User: The target is a bacterial Pleckstrin homology domain-containing protein from an Actinomycetes bacterium.
Target sequence: MAHVERFGTYVILSLSRTEKIFAFHGNIQVKFSELISVKPVKKVWTMKVLRGFRAPGTGLPFVVGLGTLRLRRGKNFMAVYGRKPGYVFTFSKGSFNQWIITPDNTPEEMAELFDGVFQPIVT
Starting antibody Fv, numbered sequentially along its heavy (H:) and light (L:) chains: VH: QVQLVQSGAEVKKPGASVKVSCKAFGYTSTRYYMHWVRQAPGQGLEWVGWINFRFDLTNYAQKFQGRVTMTRDTSISTAYMELSRLRSDDTAVYYCARQDIKSGSMQIWGQGTMVTVSS VL: DIQMTQSPSSVSASVGDRVTIACRASESKDIDLNWYQQRPGKAPQLLIYATSNLQSGVPSRFSGSGSGTDFTLTINSLQPEDFATYYCQQNTDEHMTFGGGTKLEIK

The predicted pose of the binder on its target:
């Protein structure tokens, strides 16, 4: 299960050994100053959220999605499990435009870690 | 006012192990990294590694991989560093230093623990 | 790992002098650089974080600057308590590294 943490001015997406294998990617580190927003989303498995064409990675719709989604301009990283709510991280620069993830962090932890860039859940 | 208090000086023979403790006093949370930094006599600072105090995750400098183990006990706000297969060039003062997870720096330092490795 | 090269290794100066200490990274990365002061027989203390920000309680005669691979610590109008060793330190989540240190001695 993917996990998000702060290390000073960095944001780290930590992947398990198994996740790294099936995503064809290691952990991802970015500067907090490059993080534009963190948006909670109720449904991750939609064409609006999981946009683009699949690059190397693993995916069974509504079960697991691990890897890179290529868009016309740039790429997104996905690490999503089941039908549970997730988060969309949007970055100003770096190798990925967005992360689309269902991390093991609690909603309260996510709001605390990303205070100032955390968008409220739309009801 | 958080203070870090380390265990007392140790004298060890080559091949032995040492375990240094670092206890936090004052208002403390678990949302921090505890670093270990050593300094040989007359030398500069050398980073040994860190432990994420909340999740019990570790990261060690390559030089110490396989010889160092960092642990913690959240119930007593104490971090530990154990260094095995000691040799004479492990003689140093070992510091613990705390970095809160949102901080970019080691803001709070222990007093240091002298570890002497001699025949 | 990013190596930090500090220069000079030592400097002699008088009270009231201006001193500049340099630190160079082996790679051009988006580095957060910290500066620590260590007085003889004492643990290091944080002086400057994120390249240019003074830690609470640090006198304004200290300043930090730099970008890319080149960073500096400047001490304006040295005071007797400033005679110590100074270390730069790069701050990433992989492997942290310190510079070799700069010993500031009274002339």
């Amino acid at each position: 299960m993917a996990h998000v943490e702060r290390f000073g001015t960095y944001v780290i997406l930590s992947l398990s050994r198994t996740e790294k294998i099936f995503a064809f990617h290691g952990n991802i580190q970015v500067k907090f100053s490059e993080l534009i927003s963190v948006k909670p989303v109720k449904k991750v498995w939609t064409m609006k959220v999981l946009r683009g064409f699949r690059a190397p990675g693993t995916g069974l719709p509504f079960v697991v999605g691990l890897g890179t989604l290529r868009l016309r301009r740039g790429k997104n990283f996905m690490a999503v499990y089941g039908r549970k709510p997730g988060y969309v991280f949007t970055f100003s620069k770096g190798s990925f435009n967005q992360w689309i993830i269902t991390p093991d962090n609690t909603p309260e932890e996510m709001a605390e870690l990303f205070d100032g860039v955390f968008q409220p859940i739309v009801t | 006012q958080v203070q870090l208090v380390q265990s007392g000086a140790e004298v060890k023979k080559p091949g032995a192990s040492v375990k240094v403790s670092c206890k936090a006093f004052g208002y403390t949370s678990t949302r921090y990294y505890m670093h270990w930094v050593r300094q040989a006599p007359g030398q500069g600072l050398e980073w040994v590694g860190w432990i994420n105090f909340r999740f019990d995750l570790t990261n060690y400098a390559q030089k110490f991989q396989g010889r160092v183990t960092m642990t913690r006990d959240t119930s007593i706000s104490t971090a530990y560093m154990e260094l095995s297969r000691l040799r004479s060039d492990d003689t140093a003062v070992y510091y613990c230093a705390r970095q809160d997870i949102k901080s970019g720096s080691m803001q709070i330092w222990g007093q240091g623990t002298m570890v002497t490795v001699s025949s | 790992d990013i190596q930090m090269t500090q220069s000079p290794s030592s400097v002699s100066a008088s009270v009231g002098d201006r001193v500049t200490i340099a630190c160079r990274a082996s790679e051009s990365k988006d580095i957060d650089l910290n500066w620590y002061q260590q007085r003889p027989g004492k643990a290091p203390q944080l002086l400057i974080y994120a390249t240019s920000n003074l830690q609470s309680g640090v006198p304004s005669r200290f300043s930090g600057s730099g970008s890319g691979t080149d960073f500096t610590l400047t001490i304006n109008s040295l005071q007797p308590e400033d005679f110590a060793t100074y270390y730069c330190q790069q701050n990433t989540d992989e492997h942290m590294t310190f510079g070799g240190g700069t010993k500031l001695e009274i002339k």

Model: All structures and binding outcomes here are computed predictions, not measurements.

User: Is the interaction with the target likely to be reinforced by L:Asp93Pro?

Model: Yes, it is predicted to be greatly reinforced. In CDR-L3, aspartate lies against the target's Phe7, Ile12 and Gln29 and hydrogen-bonds to Gln29. Proline gives up that bond but keeps the packing and adds target Tyr10. Nearby, L:Thr92 also meets Tyr10 and L:Glu94 bonds to Gln29, while H:Phe55 reaches target Glu5. A rigid, nonpolar ring probably suits this largely hydrophobic patch better than a charge. This design becomes the running best.

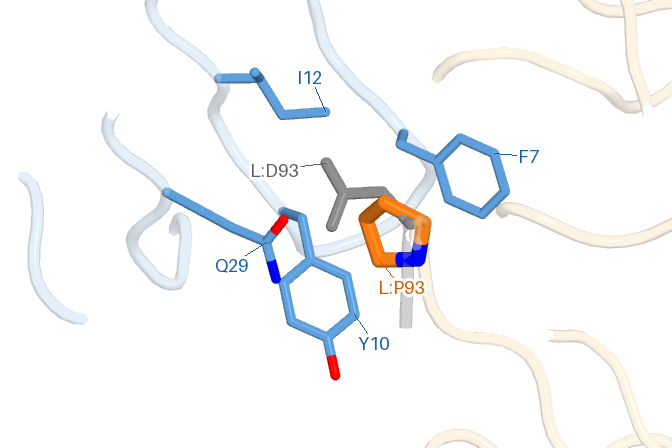
L:Asp93Pro, with the old side chain gray, the new one orange, and target Phe7, Tyr10, Ile12 and Gln29 blue. Each close-up shows one of several predicted models, with close polar atoms joined by dashes; the description keeps to bonds found in a majority of the models.

User: Tell me whether the L:Asn91Val variant gains or loses affinity for the target.

Model: Neither; predicted affinity is about unchanged. Both side chains rest against target Phe7 from CDR-L3, so the amide seems dispensable. The running best keeps asparagine.

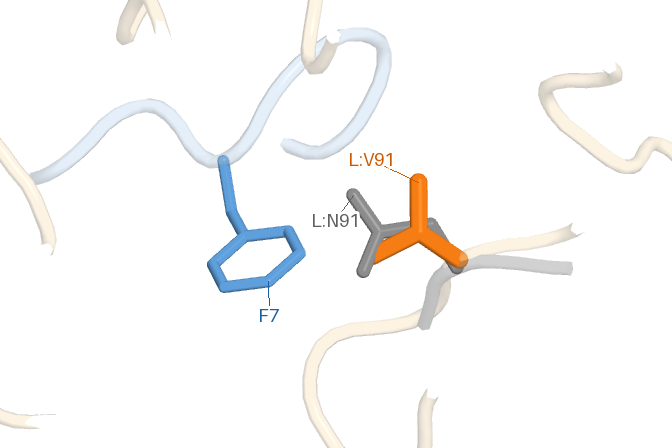
L:Asn91Val beside target Phe7.

User: Claim: the H:Lys102Tyr variant and the running best bind about equally. True or false?

Model: True, as modelled. Tyrosine preserves this CDR-H3 position's packing against target Arg6 and Leu113, but loses lysine's salt bridge to Asp115 and hydrogen bond to the Glu112 backbone. L:Asn91 also leaves target Phe7. Those contacts apparently add little net benefit. Lysine stays.

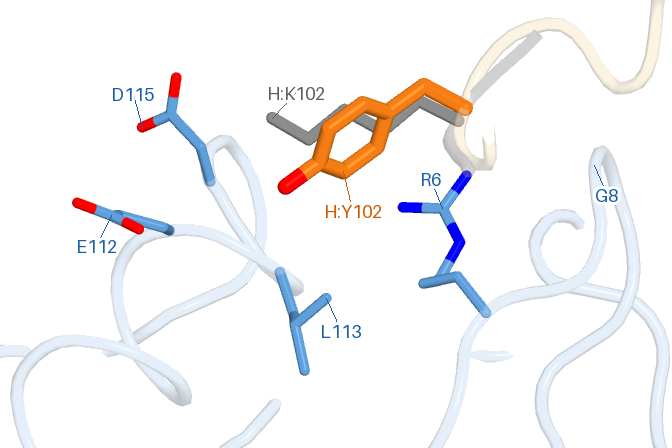
H:Lys102Tyr with target Arg6, Glu112, Leu113 and Asp115.

User: Does L:Asn91Phe make the binder stick better?

Model: No, predicted binding stays roughly where it was. The larger ring reaches target Tyr10 as well as Phe7, but L:Glu94 loses its hydrogen bond to target Gln29. The extra aromatic contact brings no overall advantage, and the swap is dropped.

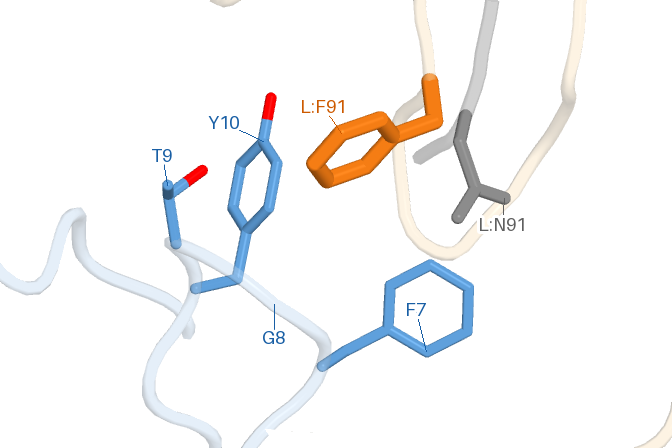
L:Asn91Phe with target Phe7, Gly8, Thr9 and Tyr10.

User: True or false: L:Asp30Glu would outperform the running best in binding the target.

Model: False, the two are expected to tie. Either acid in CDR-L1 lies against target Lys31, so the longer side chain finds nothing new. Aspartate remains.

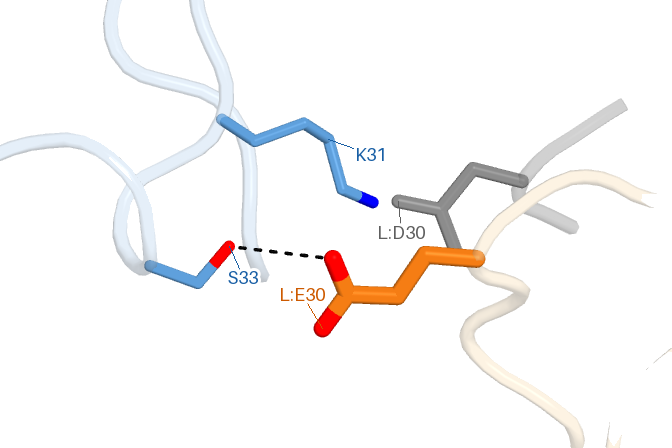
L:Asp30Glu near target Lys31 and Ser33.

User: Is H:Trp50Val likely to reinforce the interaction?

Model: No, it is predicted to leave it much as it is. The CDR-H2 tryptophan touches target Phe7, whereas the small valine makes no lasting contact with the target. Other binder residues surround Phe7, which may explain the tolerance. Tryptophan is retained.

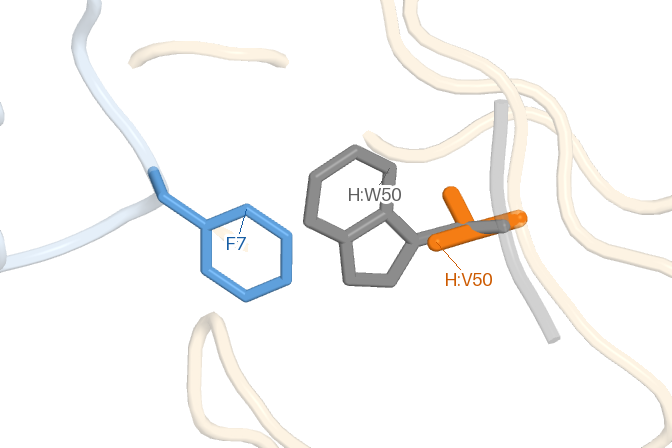
H:Trp50Val with target Phe7.

User: Does the L:Glu94Asn variant gain or lose affinity?

Model: Neither, according to the prediction. Glutamate in CDR-L3 hydrogen-bonds to target Gln29, which the shorter asparagine only grazes. That bond seems to be worth little, perhaps because water can replace it. The running best stands.

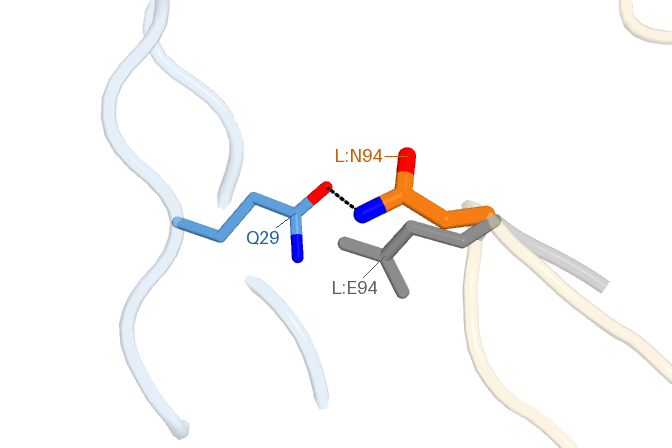
L:Glu94Asn beside target Gln29.

User: Claim: the H:Trp50Leu design binds about as well as the running best. True or false?

Model: True, their computed binding is about equal. Leucine maintains tryptophan's contact with target Phe7. Together with the valine result, this suggests that a large aromatic ring is optional here. The swap is not carried forward.

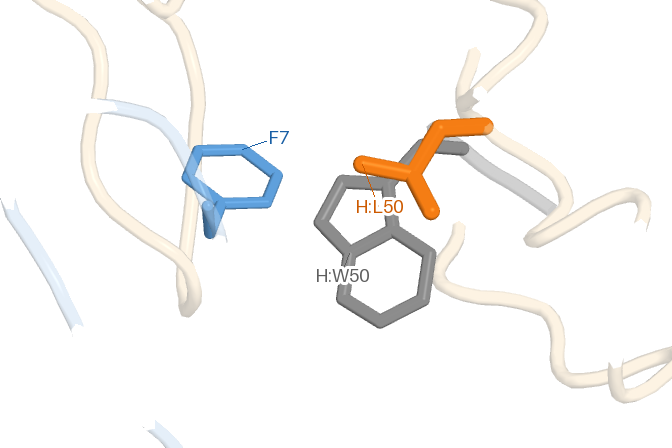
H:Trp50Leu next to target Phe7.

User: In your view, does H:Arg54Ser make the binder stick better?

Model: No, it makes predicted binding worse. Arginine reaches from CDR-H2 to form a salt bridge with Glu109 on a target helix. Serine is short and neutral, and merely brushes target Glu5. H:Tyr33 also loses its hydrogen bond to Glu5, and H:Phe55 its packing there. A long, positive side chain probably both complements this acidic surface and steadies its neighbours. Arginine stays.

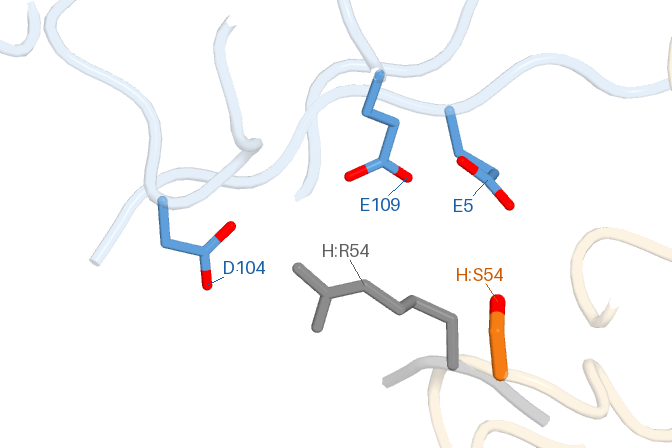
H:Arg54Ser with target Glu5, Asp104 and Glu109.

User: True or false: H:Arg31Tyr would outperform the running best.

Model: True, it is predicted to bind better. In CDR-H1, arginine lies along target Glu109 and forms a salt bridge with Glu112. Tyrosine instead settles against Glu5 and Leu113 and hydrogen-bonds to the Arg6 backbone. Ring packing combined with a backbone bond appears to outweigh the salt bridge, even though H:Phe55 leaves Glu5 and H:Lys102 loses its bond to the Glu112 backbone. The swap joins L:Asp93Pro in the running best.

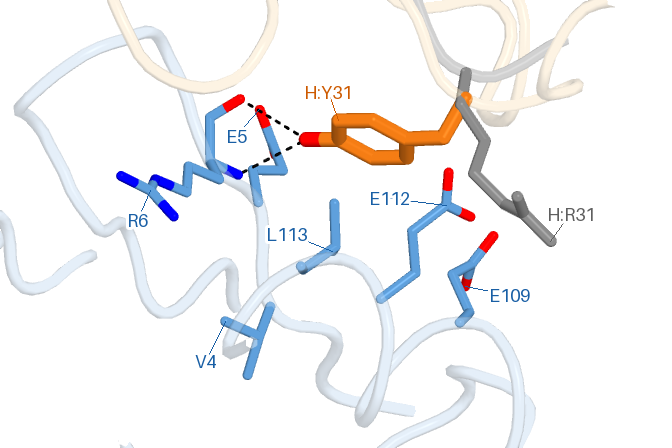
H:Arg31Tyr among target Glu5, Arg6, Glu109, Glu112 and Leu113.

User: Tell me whether L:Asp30Gln gains or loses affinity.

Model: Neither; modelled affinity is about the same. Aspartate rests against target Lys31, while glutamine only skims Lys31 and Tyr10. With both glutamate and glutamine tolerated, neither exact length nor charge seems important here. Aspartate is kept.

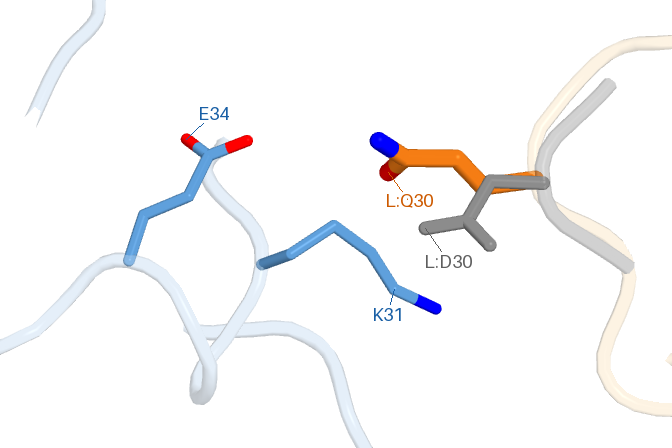
L:Asp30Gln near target Lys31 and Glu34.

User: Claim: the H:Lys102Gln variant and the running best bind about equally. True or false?

Model: True, the prediction puts them level. Glutamine still lies against target Arg6 but lacks the salt bridge to Asp115. As with tyrosine, removing the charge has no clear cost. Lysine remains.

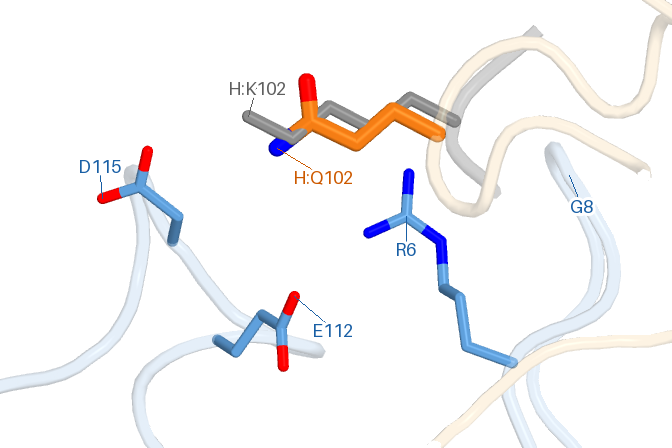
H:Lys102Gln with target Arg6, Gly8, Glu112 and Asp115.

User: Does H:Leu57Arg help the binder stick to the target?

Model: Yes, it improves predicted binding. The CDR-H2 leucine hardly reaches target His3 and Glu5. Arginine lies against Glu5, on a target strand, and forms a salt bridge with it. Its length and charge likely turn a marginal position into a useful one, with no other contact lost. The running best takes on this swap.

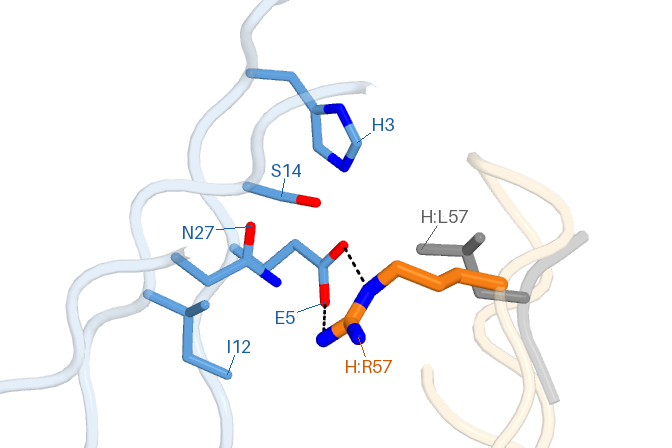
H:Leu57Arg with target His3, Glu5, Ile12, Ser14 and Asn27.

User: True or false: H:Phe55Arg would outperform the running best.

Model: False, it is expected to underperform. Arginine keeps phenylalanine's contact with target His3 and adds salt bridges to Asp104 and Glu109, while H:Lys102 regains its bond to the Glu112 backbone. However, H:Tyr31 shifts onto Glu109 and Glu112, losing its Arg6 backbone bond and its Leu113 packing. That rearrangement may cost more than the new charge pairs return. Crowding another arginine into CDR-H2 could also contribute. Phenylalanine stays.

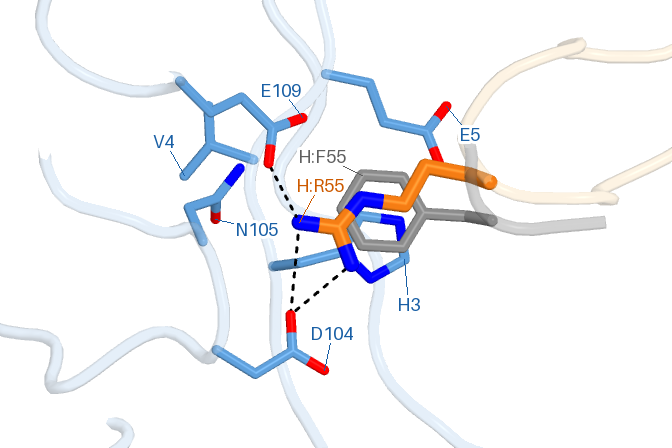
H:Phe55Arg with target His3, Glu5, Asp104 and Glu109.

User: Is the interaction likely to be reinforced by H:Tyr31Asp?

Model: No, it is predicted to be undermined. Aspartate finds no stable partner, so the packing against target Glu5 and Leu113 and the Arg6 backbone bond disappear. H:Ile101 also leaves Leu113, and H:Lys102 trades its Asp115 salt bridge for a bond to the Glu112 backbone. Renewed contact between L:Asp30 and target Lys31 does not compensate. A short acid probably lacks the reach and is repelled by the nearby target glutamates. Tyrosine is retained.

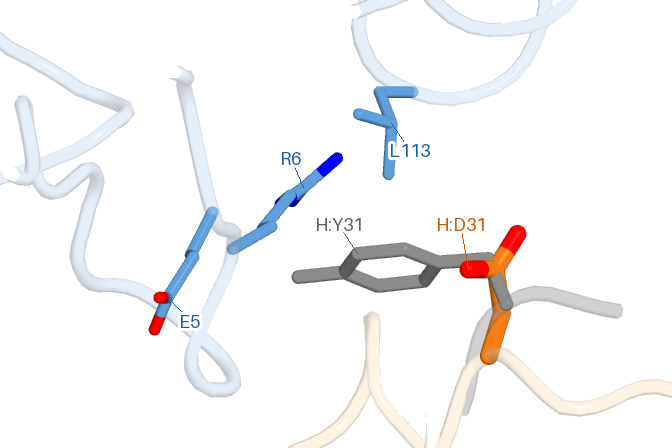
H:Tyr31Asp with target Glu5, Arg6 and Leu113.

User: Does the H:Ile101Tyr variant gain or lose affinity?

Model: Neither; computed affinity is about unchanged. Both CDR-H3 residues sit against target Arg6 and Leu113 and make a backbone-to-backbone hydrogen bond with Gly8. Tyrosine adds a bond to the Glu112 backbone, and H:Tyr33 now touches Arg6. The contacts do not explain why these additions bring no gain. Isoleucine stays.

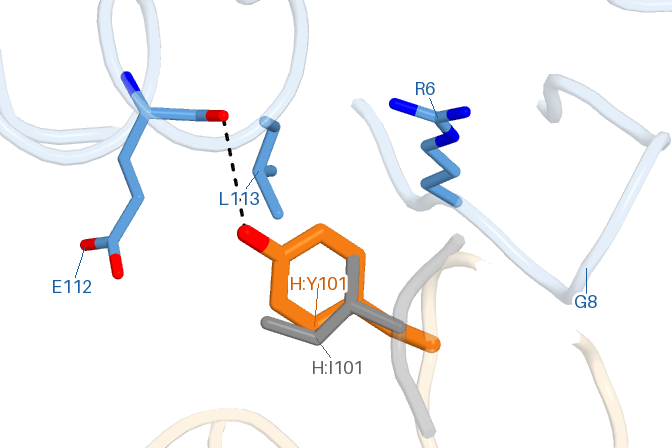
H:Ile101Tyr with target Arg6, Gly8, Glu112 and Leu113.

User: Which design comes out best overall?

Model: L:Asp93Pro + H:Arg31Tyr + H:Leu57Arg, which is predicted to bind far better than the start and has a confidently modelled interface.
Its sequence: VH: QVQLVQSGAEVKKPGASVKVSCKAFGYTSTYYYMHWVRQAPGQGLEWVGWINFRFDRTNYAQKFQGRVTMTRDTSISTAYMELSRLRSDDTAVYYCARQDIKSGSMQIWGQGTMVTVSS VL: DIQMTQSPSSVSASVGDRVTIACRASESKDIDLNWYQQRPGKAPQLLIYATSNLQSGVPSRFSGSGSGTDFTLTINSLQPEDFATYYCQQNTPEHMTFGGGTKLEIK

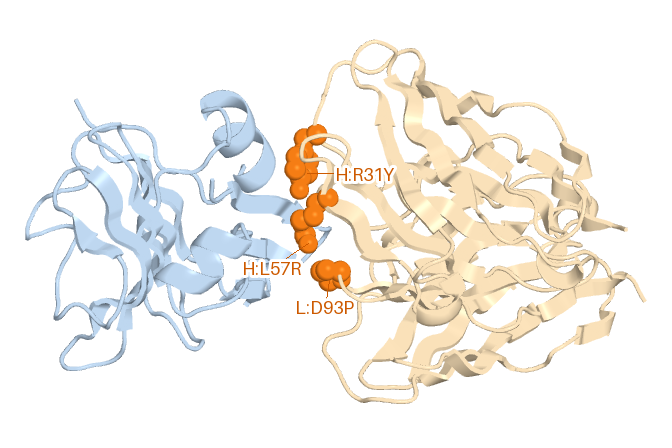
The whole final complex, with the target pale blue, the binder pale orange and the side chains that differ from the start as orange spheres.

User: What does this target want from a binder?

Model: The predictions favor a compact, nonpolar proline at L:93 against the target's Phe7, Tyr10 and Ile12, the swap with the largest gain. At H:31 they favor tyrosine, which packs against target Glu5 and Leu113 while bonding to the Arg6 backbone. They also favor long, positive side chains at H:54 and H:57, paired with target Glu109 and Glu5 respectively, and phenylalanine over arginine at H:55, beside target His3.

Around these, H:Tyr33, H:His35 and H:Gln99 help enclose target Phe7, and L:Asp32 engages target Thr9 and Lys31, though no swap tests their importance. Positions L:30, L:91, L:94, H:50, H:101 and H:102 accept the replacements tried without a clear change in predicted binding.

The predictions argue against aspartate at L:93 or H:31, against cutting H:Arg54 down to serine, and against adding positive charge simply because the surface is acidic. A new salt bridge appears to help when the neighbouring packing and backbone bonds survive it.